The target is the delta factor of RNA polymerase from Bacillota, an accessory subunit of the bacterial transcription enzyme; the sequence used may cover only one domain. The site runs along a target helix and extends onto a neighbouring helix and a pair of strands. The binder is a three-helix minibinder of 65 residues. All structures, and every verdict on whether a change helps, hurts or preserves binding, come from computation rather than measurement.

Target sequence: MDNLTAREFNPHMSEADLAHAILKAKGAPLYFRDLFEQVLAIKPISGKDHGHIMAGIHTELNLDGRFVHIGKGIWGLREWMPDRGFQLNQPDGEWDN

Starting binder: SSNMTPEEREAAVARLRRRLRRKLDEQGPTVAEKAENVGLTVAEARKPREEAFERVMARRVAALQ

At the start, the binder's first helix gathers L20, K23 and L24 around target L63. Its second helix lies against target R33, M54, A55 and H58. Its third follows the target from H52 to L63, with binder R55 and R59 forming salt bridges to target E60.

Round 1 makes the replacement G39D in the loop after the binder's second helix, where the glycine only grazes target R33. The change is predicted to be tolerated, without improvement, and is not kept. The aspartate finds no steady partner. Binder E51 gains a hydrogen bond to target H52, while binder L24 and L40 lose touch with target N62 and H52 respectively, shifts that may cancel out.

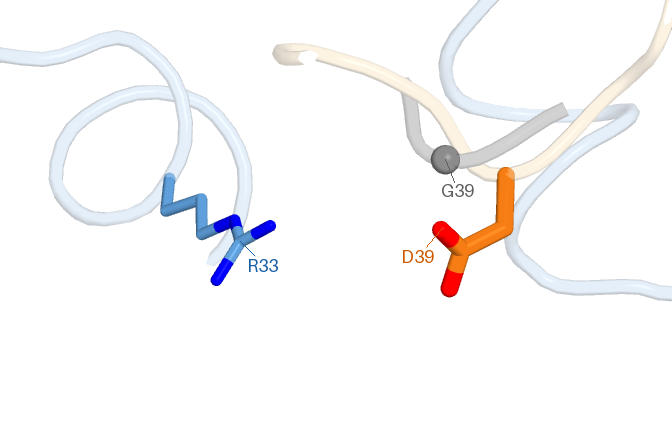
G39D is shown near target R33, with the old side chain in gray, the new one in orange and target residues in blue. In every panel, a dashed line is a polar contact in that particular model; the description keeps to bonds found in a majority of the models.

Round 2 tries R19K in the binder's first helix, at an arginine with no lasting target contact. Predicted binding is about the same, so the starting design stands. The lysine is equally unengaged, and exchanging positive side chains outside the interface probably matters little.

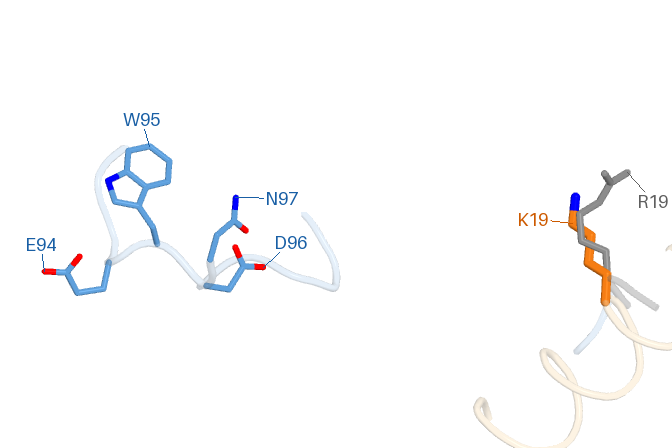
R19K is shown with target E94, W95, D96 and N97.

In round 3, E36G removes a second-helix glutamate that makes a backbone hydrogen bond to target R33. The replacement is predicted to be neutral and is not carried forward. That bond goes, as do the contacts of binder P29 with target H58 and binder L40 with target H52. New contacts may compensate: binder N37 meets target F32, binder V38 meets target G51, and binder E51 forms a salt bridge with target K48.

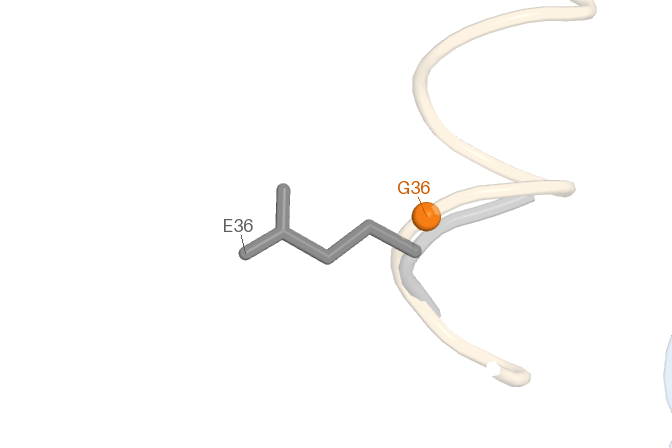
E36G is shown alone, with no target residue near enough to draw.

Round 4 combines K23G/E44M. Binder K23 rests against target L63, and E44, in the third helix, brushes target H52. The pair is predicted to diminish binding and is dropped. Neither new residue holds a target contact. Glycine strips away some of the cover around target L63 and may loosen the first helix, although its effect cannot be separated from the methionine's.

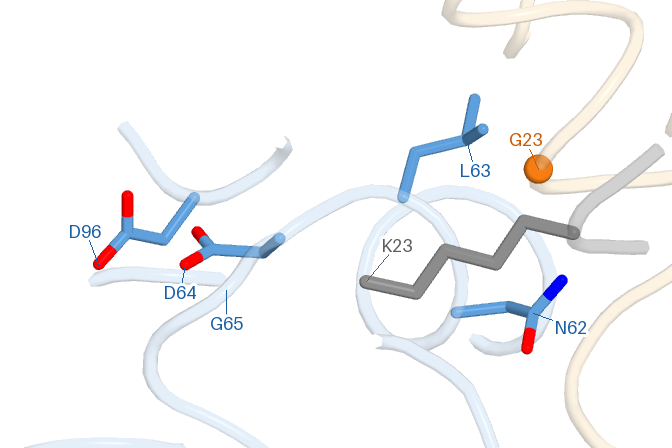
K23G is shown with target N62, L63, D64, G65 and D96.

Round 5 introduces V38Q/R55H. Binder V38, in the second helix, nestles among target M54, A55 and H58, while binder R55 pairs with target E60. This variant is predicted to bind worse and is set aside. It cannot be placed reliably on the target, so its contacts are unknown. Polar glutamine may suit the valine's largely nonpolar seat poorly, and a shorter, mostly neutral histidine is unlikely to reproduce the salt bridge.

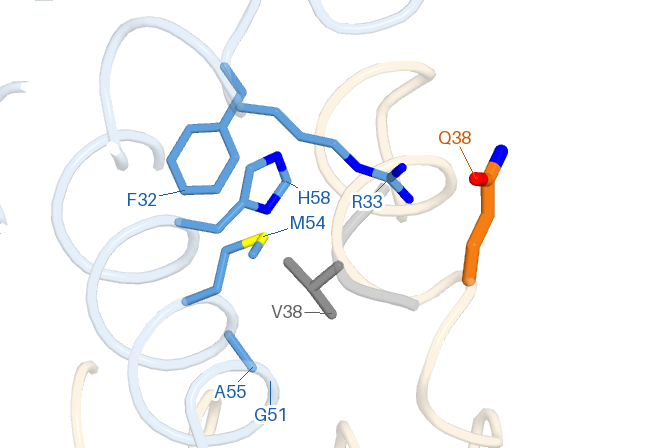
V38Q is laid onto the earlier design's pose, among target F32, R33, G51, M54, A55 and H58.

Round 6 makes N37D in the second helix, where the asparagine contributes a backbone hydrogen bond to target R33. The replacement is predicted to boost binding, and this becomes the best design so far. The aspartate keeps that bond, lies against target H58, and hydrogen-bonds to both H58 and the backbone of target G73. This closer engagement apparently outweighs the contacts lost between binder P29 and target H58 and between binder L40 and target H52.

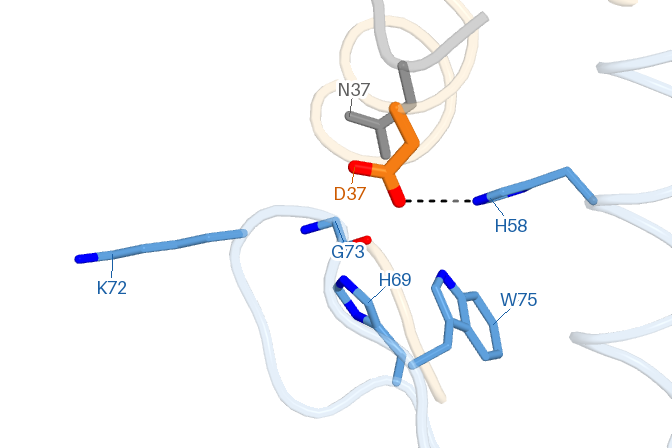
N37D is shown with target H58, H69, K72, G73 and W75.

Round 7 adds R49K/V56I, both in the third helix. Binder R49 skims target A55 and T59, and binder V56 sits against target E60 and L63. Together the replacements are predicted to be damaging, and neither is retained. The lysine only grazes target T59, while the isoleucine keeps the valine's partners and adds T59. These contacts do not explain the decline or show which replacement causes it.

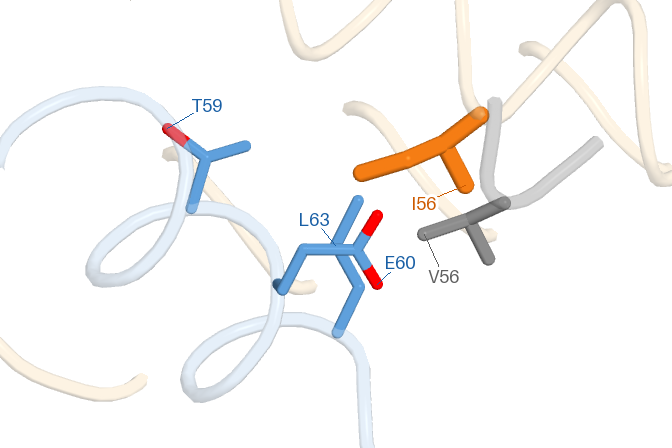
V56I is shown beside target T59, E60 and L63.

In round 8, D37N/A43S restores asparagine in place of the aspartate bonded to target R33, H58 and G73, and changes a third-helix alanine with no steady partner. The result is predicted to bind worse, so D37 stays. The asparagine only brushes target R33 and M54, and the serine is unengaged. Binder K23 also leaves target L63, and binder P29 leaves target W75. Given round 6, losing the aspartate is the likelier cause.

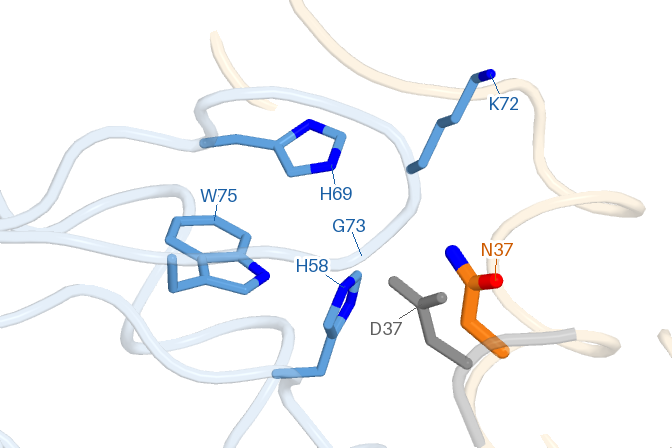
D37N is shown with target H58, H69, K72, G73 and W75.

Round 9 tests V38P/P48L. The valine contacts target M54, A55 and H58, and the proline, in the third helix, lies against target H52 and A55. This variant is predicted to bind far worse and is discarded. No dependable bound arrangement emerges. Proline at binder position 38 could distort the second helix, and both variants lacking V38 have proved hard to place, but each carries a second replacement that may share the blame.

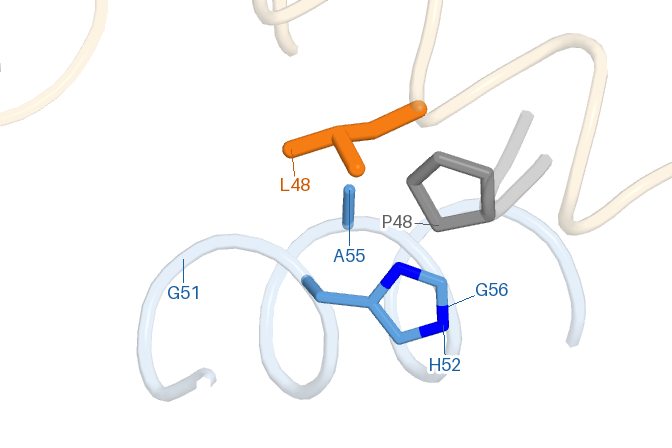
P48L is shown with target G51, H52, A55 and G56.

Round 10 makes R22I at a first-helix arginine that has no steady hold on the target. Binding is predicted to be essentially unchanged, and the N37D design remains the best so far. The isoleucine also stays out of the interface, which probably explains the indifference. Target H58 merely trades its nonpolar contact with binder D37 for one with binder P29.

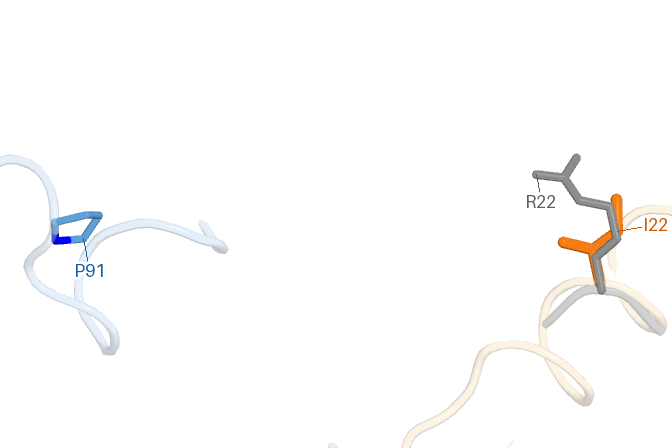
R22I is shown with target P91.

Round 11 joins P48Y/V56I, replacing the proline that meets target H52 and A55 and the valine that meets target E60 and L63. The combination is predicted to be advantageous, and both replacements enter the best design so far. The tyrosine keeps the proline's partners, and the isoleucine again adds target T59. Binder K34 gains hydrogen bonds to target H58 and the A55 backbone, and binder P29 returns to H58, though binder L24 and A52 lose target T59 and G56 respectively. Fuller packing or a more regular third helix could be responsible; this round cannot divide the credit.

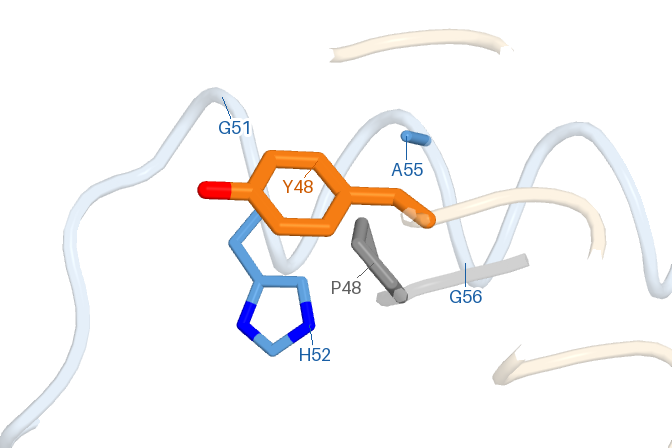
P48Y is shown with target G51, H52, A55 and G56.

Round 12 tries L40G/I56Y. Binder L40, in a loop, touches target G51, while binder I56 spans target T59, E60 and L63. The pair is predicted to diminish binding sharply and is not kept. The glycine has no steady contact, the tyrosine misses T59, and the binder shifts on the target. Binder D37 no longer lies against target H58, and binder R60 loses its hydrogen bond to the target L63 backbone. An oversized ring, a lost loop anchor or both could account for this.

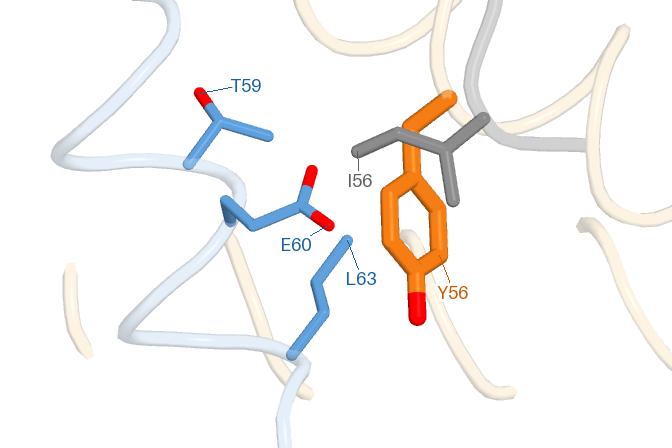
I56Y is shown beside target T59, E60 and L63.

In round 13, D37R reverses the charge of the binder residue that engages target H58 and makes a backbone hydrogen bond to target R33. The replacement is predicted to be damaging, so the aspartate remains. The arginine reaches target F32 and K72 but gives up both former partners. Binder P29 leaves target H58, binder K34 loses its new hydrogen bonds, and binder R55 approaches the like-charged target K48, although binder F53 gains target L63. A positive side chain may sit uneasily near target R33 and K72.

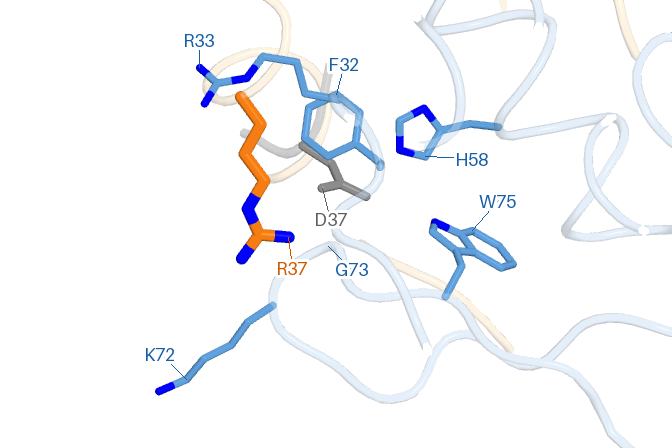
D37R is shown among target F32, R33, H58, K72, G73 and W75.

Round 14 makes I56V alone, shortening the binder side chain that covers target T59, E60 and L63. The valine version is predicted to bind worse, and isoleucine is retained. The contact with T59 disappears and binder D37 sits less closely against target H58, though binder A52 regains target G56. This isolates a benefit of isoleucine, plausibly its reach to T59, and casts suspicion on R49K in round 7.

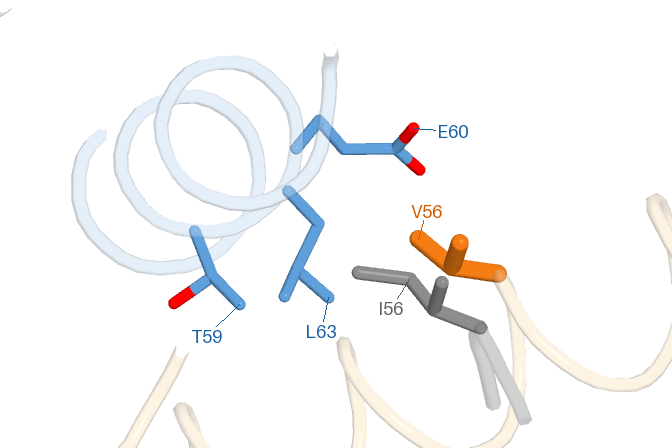
I56V is shown beside target T59, E60 and L63.

Round 15 brings A12L/D37W. The first-helix alanine has no steady target contact, and the aspartate engages target R33 and H58. The variant is predicted to bind better and becomes the best design so far. The tryptophan lies against target F32, H58, K72 and G73 and preserves the backbone hydrogen bond to R33. Binder Q27 gains a backbone hydrogen bond to target N62, and binder F53 meets target L63, while binder P29 and K34 suffer the same losses as in round 13. Unlike arginine, the broad, uncharged ring reaches F32 and K72 without abandoning H58 or R33. It is the likelier contributor, since the leucine stays off the target, but neither replacement is tested alone.

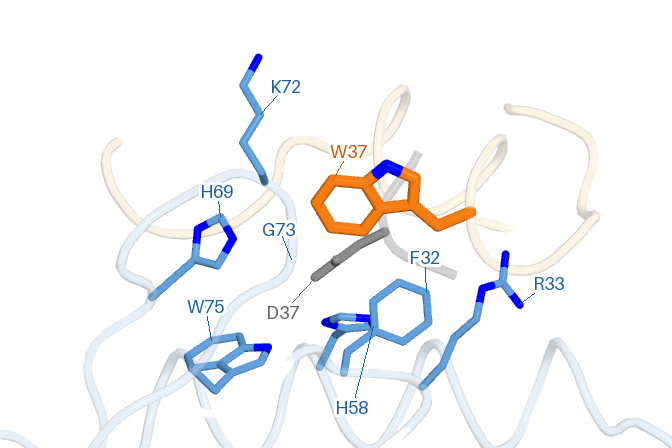
D37W is shown among target F32, R33, H58, H69, K72, G73 and W75.

Round 16 makes R49L in the third helix, where the arginine only grazes target T59. Leucine is predicted to diminish binding and is not adopted. It settles against target A55, and binder K34 switches its hydrogen bond from target T59 to N62. The contacts offer no clear explanation. Because lysine here also appears in a variant predicted to bind worse, arginine may supply something beyond charge.

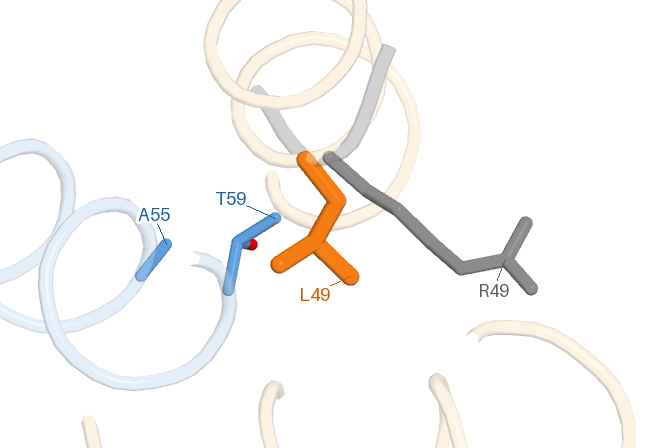
R49L is shown with target A55 and T59.

The overall best design comes from round 15. It carries A12L/N37W/P48Y/V56I relative to the start, is predicted to bind far better than the starting binder, and has a confidently modelled interface.

Final binder: SSNMTPEEREALVARLRRRLRRKLDEQGPTVAEKAEWVGLTVAEARKYREEAFERIMARRVAALQ

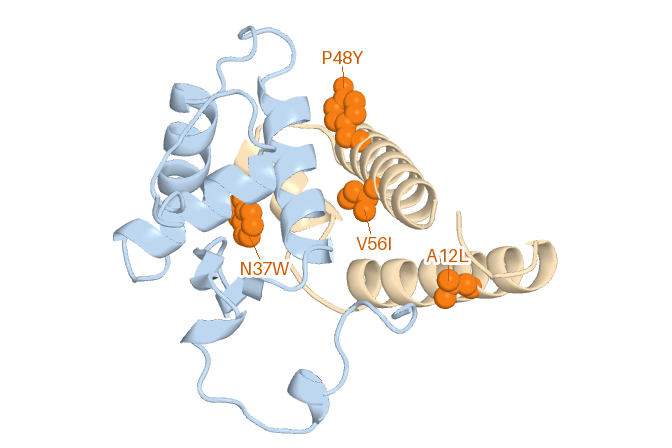
The whole final complex is shown with the target in pale blue, the binder in pale orange and the side chains that differ from the start as orange spheres.

For this target, the predictions favor a residue at binder position 37 that lies against target H58 while keeping the backbone hydrogen bond to target R33. Aspartate does this, and tryptophan extends the contact to target F32 and K72. Next to it, the favored designs keep compact, nonpolar V38 against target F32, G51 and M54, with binder L40 also covering G51. Binder Y48 and E51 meet target H52, though the tyrosine's own contribution is unresolved.

At the other end of the site, the predictions favor isoleucine at binder position 56, spanning target T59, E60 and L63. Binder L20, K23, L24 and F53 surround target L63 with nonpolar surface, binder R60 bonds to its backbone, and the positive binder residues R55 and R59 pair with target E60. Binder positions 19, 22, 36 and 39 tolerate the replacements tried. The predictions argue directly against arginine at binder position 37, leucine at 49 and valine at 56. With less certainty, because the replacements came in pairs, they also discourage glycine at 23 or 40, glutamine or proline at 38, lysine at 49, histidine at 55 and tyrosine at 56.